Changing a minibinder against an acidic leucine-rich nuclear phosphoprotein 32 family member

The target is an acidic leucine-rich nuclear phosphoprotein 32 family member from Bilateria, possibly a single domain of it.

Target sequence: CIASSERRSRMDMKKRIHLECIVLQVKELVLDNCRSNEGKIEGLTDEFEELEFLSTINVGLTTVAHLPKLKKLKKLELSDNRISGGLEVLADKCPNLTHLNLSGNKIKDLSTIEPLKELGSLKSLDLFNCEVTNLNEYRDNGGKYRCISAN

Starting binder: SKSEEIQELERKLDKLERKMDKTFDQVMKLFKKLNSGKITFKELKAFISLIQLFRALAKEFDETDEELEEVASQ

Predicted complex (target, then binder):
């Protein structure tokens, strides 16, 4: 009906289109040095389809389990948090990750980082200041892990 | 009456449009902050919630507009 079409034109169509696409314009997100709620990443949805860089340095994270699927995420900075496990989710949620910084977290065992081998595009893994780097088994195999983190 | 019903629906549409404009401005303020540096988790949640609110208001606007069309065509 003509009246319905004219009524709908009273709304600013530009504003509707802009907000439909606005999350897709976010390629980098920095949440460093702020307090997370309950040690988790909140506010990210799978609408962040174009996100390439996420930084949550020193925000008190204990888990990455609440990450949405971020197909274009290349670099993830999680240093100086309290993460001790649950890294298998990264291969599922961030399959194209190339750089992962876990320095200064609570990673104690090689079994904890084993799932990261499923990240086929991973070029850099930083585990500096994690207890796992003090293990003899890590040092015996550590060329493969430590060389990645030297970036 | 029919005339009163039309006026009520038009007033509702005007109110919804004003709410949508305000919500849009709030989203754009947070988007500018996101692009200029870093934000907090609270601000990120607000950014997403306000976008969702705008979508809900737009839906209600469209439904109210359809109701107005139906009433006006009787």
């Amino acid at each position: 009906c003509i009246a319905s079409s004219e009524r709908r034109s009273r709304m600013d169509m530009k504003k509707r289109i802009h907000l439909e696409c606005i999350v897709l314009q976010v390629k980098e997100l920095v949440l460093d040095n702020c307090r997370s709620n309950e040690g988790k990443i909140e506010g990210l949805t799978d609408e962040f389809e174009e996100l390439e860089f996420l930084s949550t340095i020193n925000v008190g994270l204990t888990t990455v389990a609440h990450l949405p699927k971020l197909k274009k995420l290349k670099k993830l900075e999680l240093s100086d948090n309290r993460i001790s496990g649950g890294l298998e989710v990264l291969a599922d949620k961030c399959p194209n990750l190339t750089h992962l910084n876990l320095s200064g977290n609570k990673i104690k065992d090689l079994s904890t980082i084993e799932p990261l081998k499923e990240l086929g595009s991973l070029k850099s893994l930083d585990l500096f200041n994690c207890e796992v780097t003090n293990l003899n088994e890590y040092r015996d195999n550590g060329g493969k892990y430590r060389c990645i983190s030297a970036n | 009456s029919k005339s009163e019903e039309i006026q009520e629906l038009e007033r509702k549409l005007d109110k919804l449009e004003r709410k949508m404009d305000k919500t849009f401005d709030q989203v754009m303020k947070l988007f500018k902050k996101l692009n200029s540096g870093k934000i907090t988790f609270k601000e990120l949640k607000a950014f997403i919630s306000l976008i969702q609110l705008f979508r809900a208001l737009a839906k209600e606007f469209d439904e109210t507009d359809e109701e107005l069309e139906e009433v006006a065509s009787q």

All structures here, and the effect of every change, are computed predictions rather than measurements.

Trial 1 changes the binder from F to M at position 31, F to Y at 41 and D to S at 65. The variant is predicted to be a weaker binder. In the first helix, M31 keeps target I22 but trades Q25 for V26. In the second, Y41 stays against target L31, C34, S36, I41 and V59 while trading R35 for E42. Position 65 makes no lasting contact either way, and the binder's loop residue I39 lets go of target L29, V30 and L31. No single change can be blamed, and the start remains the working design.

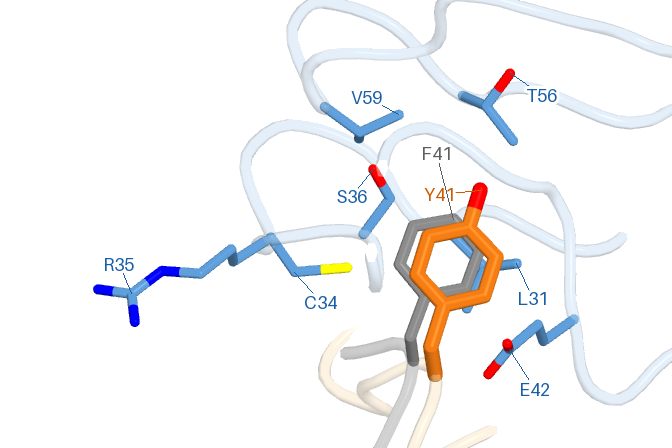
F to Y at position 41 near target L31, C34 and V59, with the old side chain gray, the new one orange and target residues blue. In every panel, a dashed line is a polar contact in that particular model; the text follows the consensus of the predictions, so the two can differ.

Trial 2 changes F to T at position 41 and A to Y at 58. For predicted binding, the pair is very harmful, and no reliable complex emerges. Threonine is probably too small to cover the patch around target L31 and I41, while tyrosine adds bulk where alanine only grazed target R16. Both are discarded.

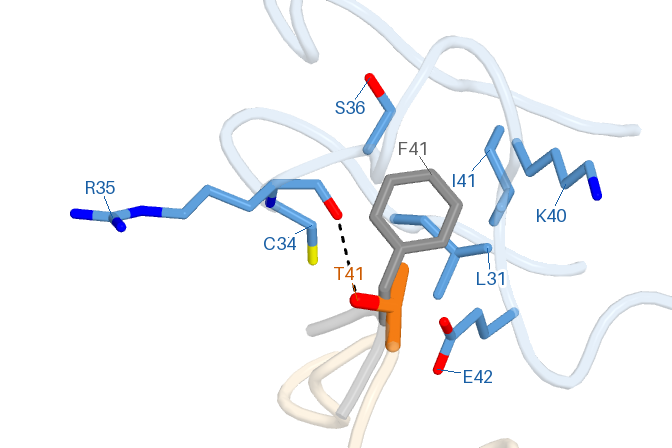
F to T at position 41, with target L31, C34 and I41.

Trial 3 changes I to L at position 39, L to K at 44 and E to Q at 66. The computed effect on binding is severely detrimental, leaving the binder's placement uncertain. Binder L44 lay against target L29, L31, G43 and F48, so a charge in this greasy spot is the likeliest culprit, although the neighboring loop changes too. Position 66 had no lasting contact. Nothing is kept.

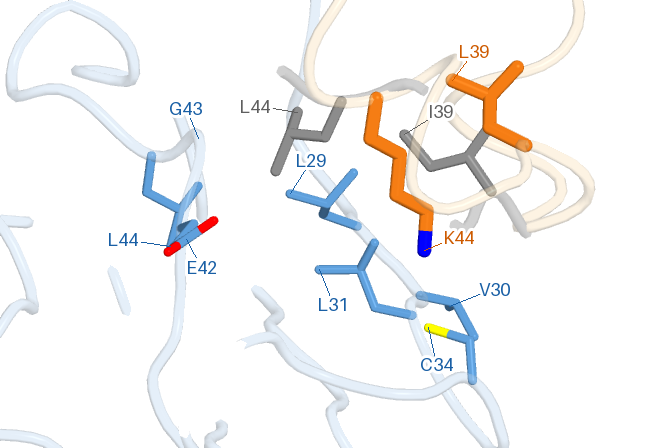
L to K at position 44 and I to L at 39, laid onto the earlier design's pose, with target L29, V30 and L31.

Trial 4 changes F to H at positions 24 and 31, and K to T at 38. Modeling suggests that the binder loses affinity. H24 keeps target K15 and L19 but not H18, H31 keeps target I22 but not Q25, and T38 gives up target V30. Binder I39 again disengages. Thinner packing in several places may explain the loss, and the variant is dropped.

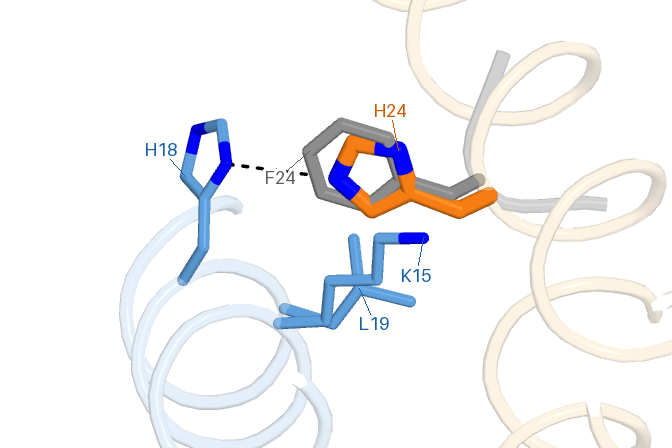
F to H at position 24, with target K15, H18 and L19.

Trial 5 changes F to K at position 41 and I to H at 48. Together they likely disfavor complex formation strongly, and the model finds no dependable arrangement. Both put polar groups where hydrocarbon met the target, around its L31 and F48 respectively, and burying such groups without a partner is costly. The working design stands.

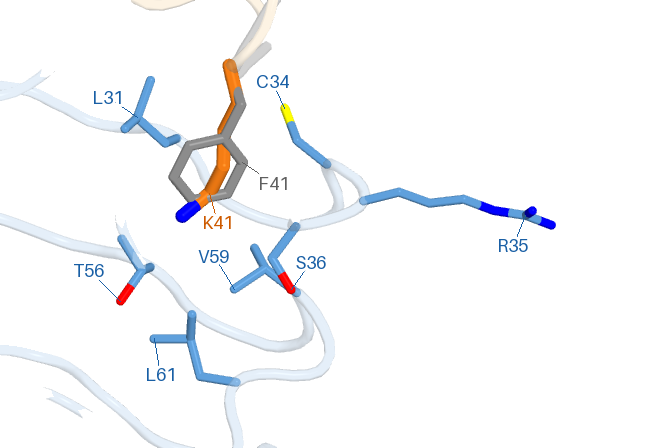
F to K at position 41, with target L31, C34 and V59.

Trial 6 changes F to H at position 24, G to K at 37 and I to V at 48. These help predicted binding. Glycine only brushed target V30, whereas the loop's new lysine rests on it and forms a salt bridge with target E28. V48 preserves the nonpolar contact with target F48. H24 loses target H18 and binder I39 disengages, just as in trial 4, so neither loss rules out a gain. K37 is a plausible contributor, and all three changes enter the working design.

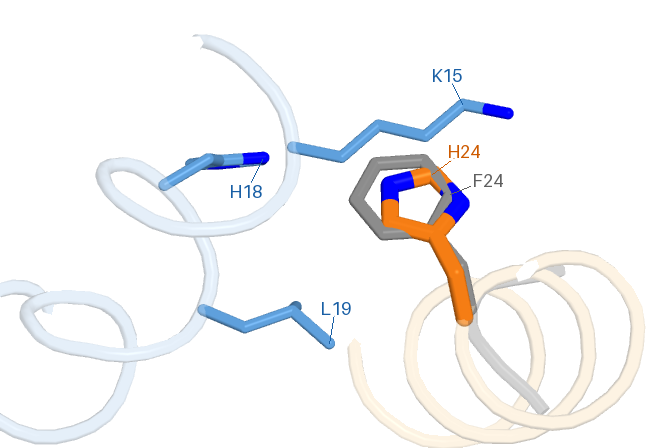
F to H at position 24, beside target K15, H18 and L19.

Trial 7 changes D to S at position 21 and Q to R at 52. The variant behaves as an improved binder in the model. S21 gives up a salt bridge with target K15, and R52 only skims target T45 and E47, though its charge suits that glutamate. Elsewhere, binder V27 gains target I22, M28 gains L19 and F54 gains E20, while some other contacts lapse. The benefit may come from a resettled interface. Both changes are carried forward.

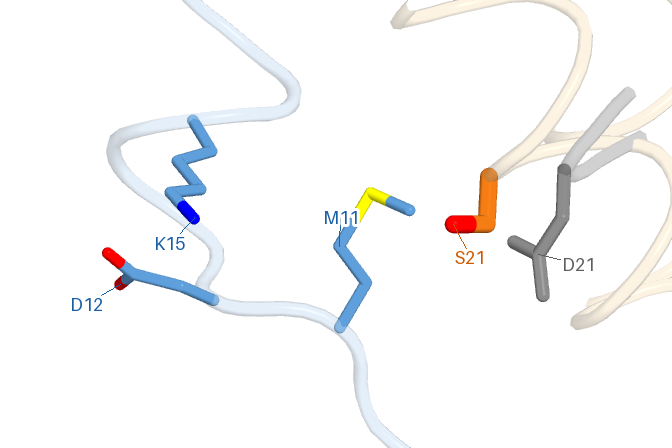
D to S at position 21, with target M11, D12 and K15.

Trial 8 changes V to Y at position 27 and K to R at 37. For binding, the pair is predicted to be very harmful. Valine nestled against target L19 and I22, but tyrosine holds neither, and binder H24 and M28 also lose L19. The ring probably does not fit. R37 makes a salt bridge with target E28, which K37 no longer holds in the working design, yet this does not rescue the variant, which is dropped.

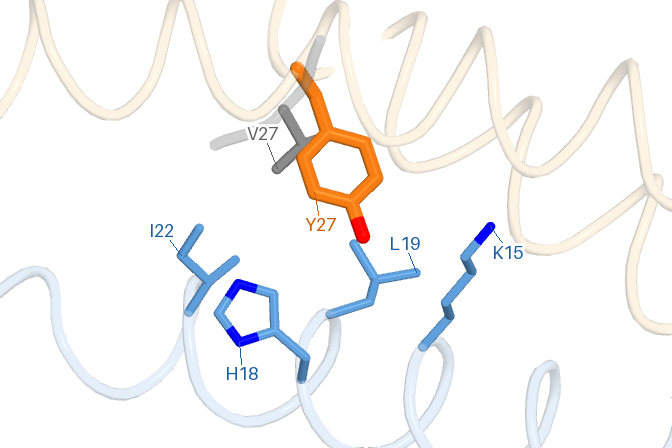
V to Y at position 27, with target L19 and I22.

Trial 9 changes K to E at position 45 and R to Q at 55. The modeled effect on binding is detrimental. E45 brings a negative charge close to target E42. Q55 loses arginine's salt bridge with target E47 and its hydrogen bond to the backbone of target E20. This acidic stretch appears to prefer positive partners, so neither change is kept.

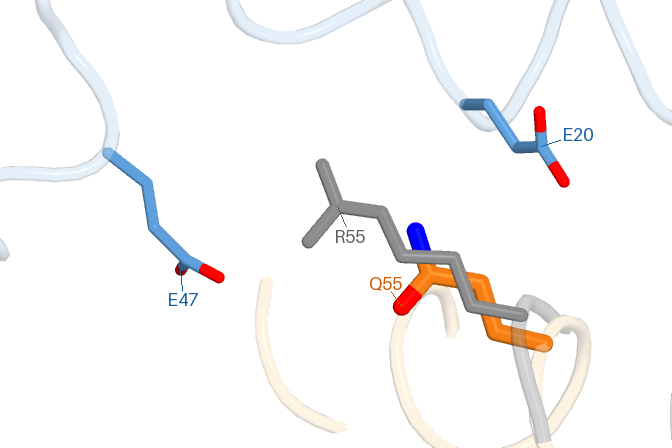
R to Q at position 55, with target E20 and E47.

Trial 10 changes H to W at position 24 and K to R at 37. Modeling suggests that affinity falls. Tryptophan reaches target K15 and H18 as well as L19, and R37 again pairs with target E28. However, binder V27 loses target I22, M28 loses L19 and F54 loses E20. The large ring may gain its contacts at its neighbors' expense. The working design is unchanged.

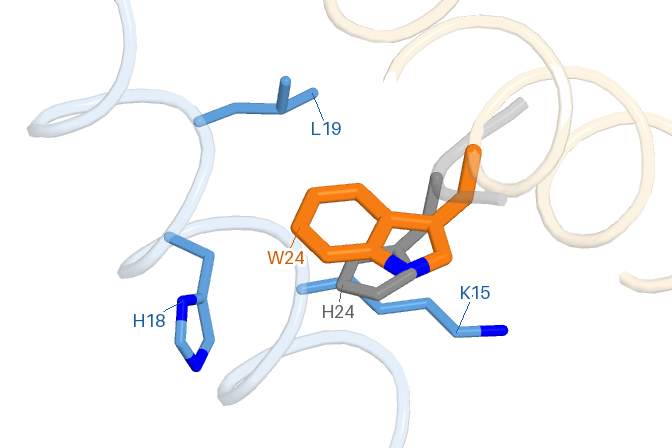
H to W at position 24, with target K15, H18 and L19.

Trial 11 changes R to A at position 18 and I to V at 51. The pair likely favors complex formation. Position 18 makes no lasting contact before or after, while V51 touches target V23 in addition to I22. Binder E17 now meets target R10 and hydrogen-bonds to the backbone of M11, and binder F31 regains target Q25. Smaller side chains may let the helices seat better. Both changes join the working design.

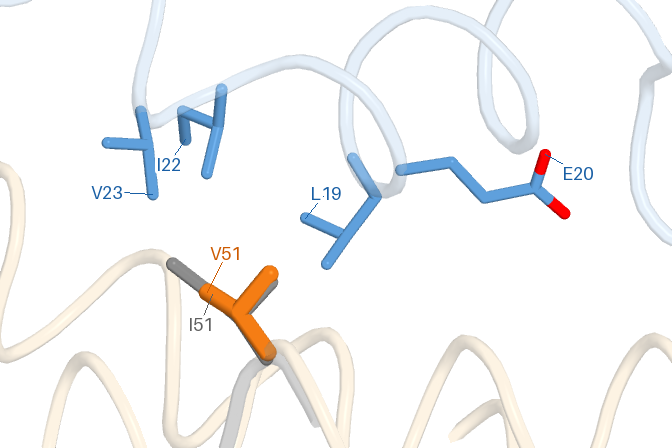
I to V at position 51, with target I22 and V23.

Trial 12 changes K to E at position 15, M to E at 20 and L to I at 34. These neither help nor hurt predicted binding. Position 15 stays out of contact, E20 loses methionine's packing against target R16, and I34 covers target V26 and L29 as leucine did. Either branched hydrocarbon seems adequate there. Without a gain, the variant is set aside.

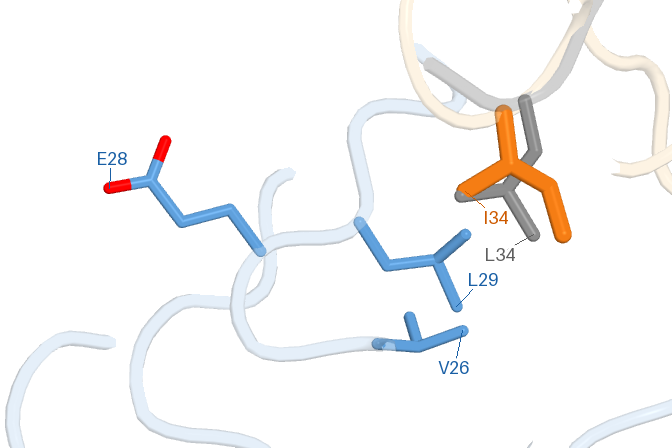
L to I at position 34, with target V26 and L29.

Trial 13 changes E to L at position 17 and K to R at 59. The variant is predicted to bind about as well as the working design. L17 loses the contacts with target R10 and M11, position 59 stays clear of the target, and binder F61 picks up target R8. The E17 hydrogen bond therefore looks dispensable. Neither change is adopted.

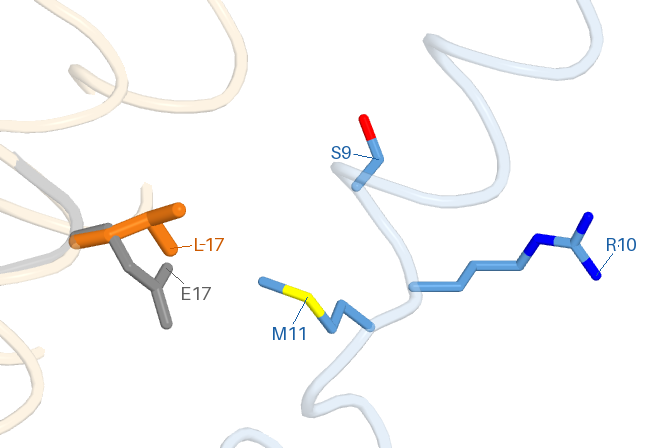
E to L at position 17, with target R10 and M11.

Trial 14 changes M to V at position 28, K to R at 59 and D to N at 65. For computed binding, the set is harmful. Methionine lay across target H18 and L19, whereas the shorter valine only grazes H18 and I22. Binder H24 shifts from target L19 to H18. Since R59 was tolerated in trial 13 and D65 only brushed target R8, lost reach at position 28 is the likeliest cause. The set is dropped.

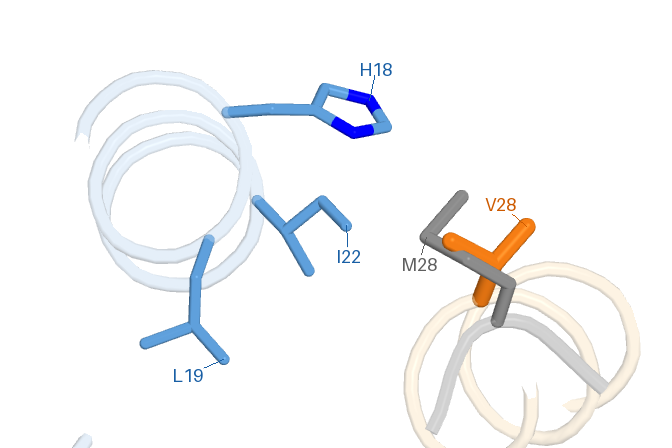
M to V at position 28, with target H18, L19 and I22.

Trial 15 changes R to H at position 52, A to N at 58 and L to M at 68. The predicted effect on binding is neutral. H52 replaces a salt bridge to target E47 with a hydrogen bond, N58 adds hydrogen bonds to target R16 and E20, and M68 leaves target R8. Gains and losses may cancel, particularly as exposed polar groups already bond well with water. The working design stays.

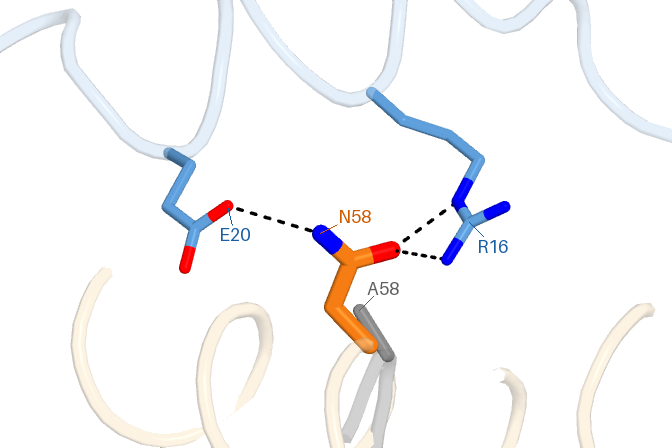
A to N at position 58, with target R16 and E20.

Trial 16 changes V to F at position 27 and K to L at 37. Modeling suggests a large loss of affinity. L37 still rests on target V30, but F27 meets target E20 instead of L19 and I22, and binder H24 loses L19. As with tyrosine, a ring at position 27 seems too large for the space. Both changes are discarded.

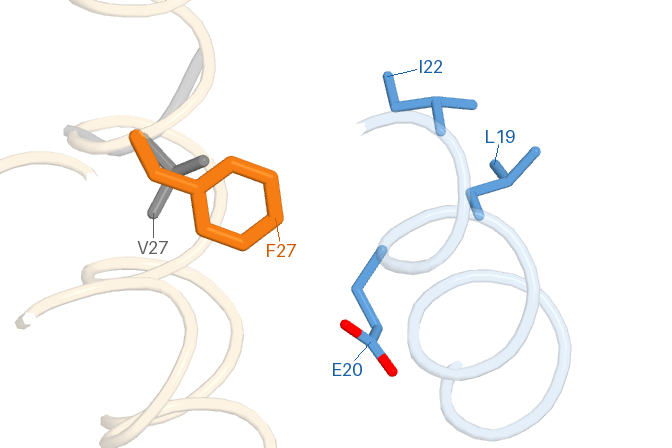
V to F at position 27, with target L19, E20 and I22.

Trial 17 changes K to R at position 37, F to H at 41 and F to L at 61. The set likely leaves complex formation unaffected. R37 pairs with target E28, and L61 loses target R10. H41 covers less than phenylalanine but retains target L31, C34 and I41. Every ring tried at 41 preserves a docked complex, unlike the threonine and lysine variants, so a flat side chain may matter there. Nothing is carried forward.

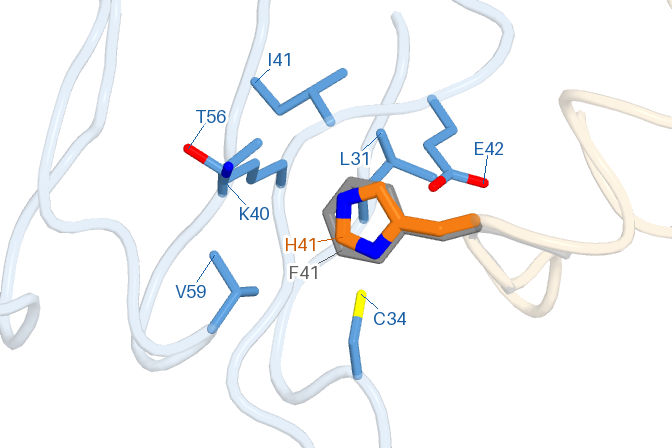
F to H at position 41, with target L31, C34 and I41.

Trial 18 changes H to I at position 24, L to W at 44 and E to Q at 69. These hurt predicted binding. I24 adds target H18, W44 adds target V26 and a hydrogen bond to the backbone of G43, and Q69 gives up a glancing contact with target C1. Binder M28 loses target L19, and E17 loses R10 and M11. The contacts do not clearly explain the decline, though crowding by tryptophan is possible. The variant is dropped.

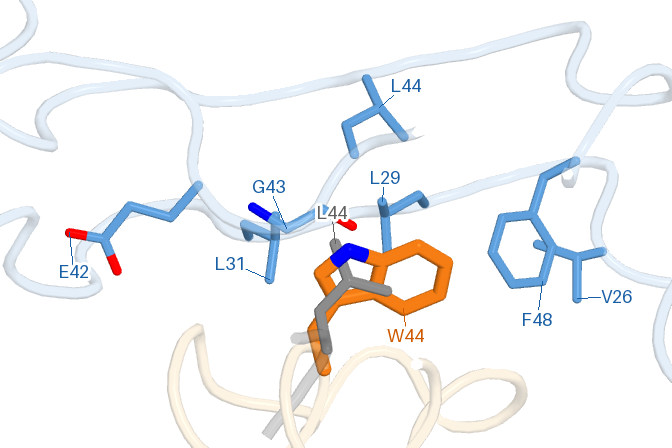
L to W at position 44, with target V26, L29, G43 and F48.

Trial 19 changes E to Q at position 17 and E to I at 69. In the model, the variant binds about as well as the working design. Q17 keeps target M11 but loses R10 and the hydrogen bond, and I69 makes no lasting contact. Both positions appear forgiving, and neither change is kept.

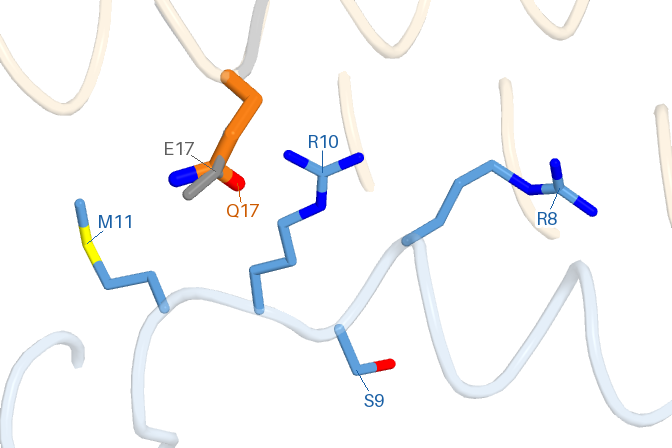
E to Q at position 17, with target R10 and M11.

The best design overall comes from trial 11 and is predicted to bind far better than the start. It carries R to A at position 18, D to S at 21, F to H at 24, G to K at 37, I to V at 48 and 51, and Q to R at 52.

Final binder: SKSEEIQELERKLDKLEAKMSKTHDQVMKLFKKLNSKKITFKELKAFVSLVRLFRALAKEFDETDEELEEVASQ

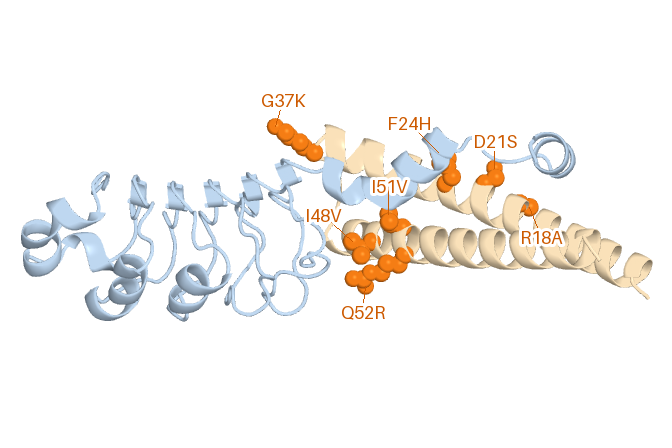
The final complex, with the target pale blue, the binder pale orange and side chains that differ from the start as orange spheres.

The predictions favor a binder that covers the target's nonpolar surface with closely fitting side chains. Around target H18, L19, I22 and V23, that means small valines at binder positions 27 and 51, a long methionine at 28, and phenylalanines at 31, 47 and 54. Around target V26, L29, L31, I41 and F48, it means leucine or isoleucine at binder position 34, a ring at 41, leucine at 44 and valine at 48. At the edges, the predictions favor binder R52 and R55 facing target E47, D62 facing target R16, and a long side chain such as lysine at 37 over target V30.

They disfavor rings at binder position 27, tryptophan at 24 or 44, shortening at 28, lysine at 41 or 44, and negative charge near target E42. Because changes always came in groups, these preferences remain inferences. Across the trials, preserving the fit around target L19 and I22 appears to matter more than adding a hydrogen bond or salt bridge at the rim.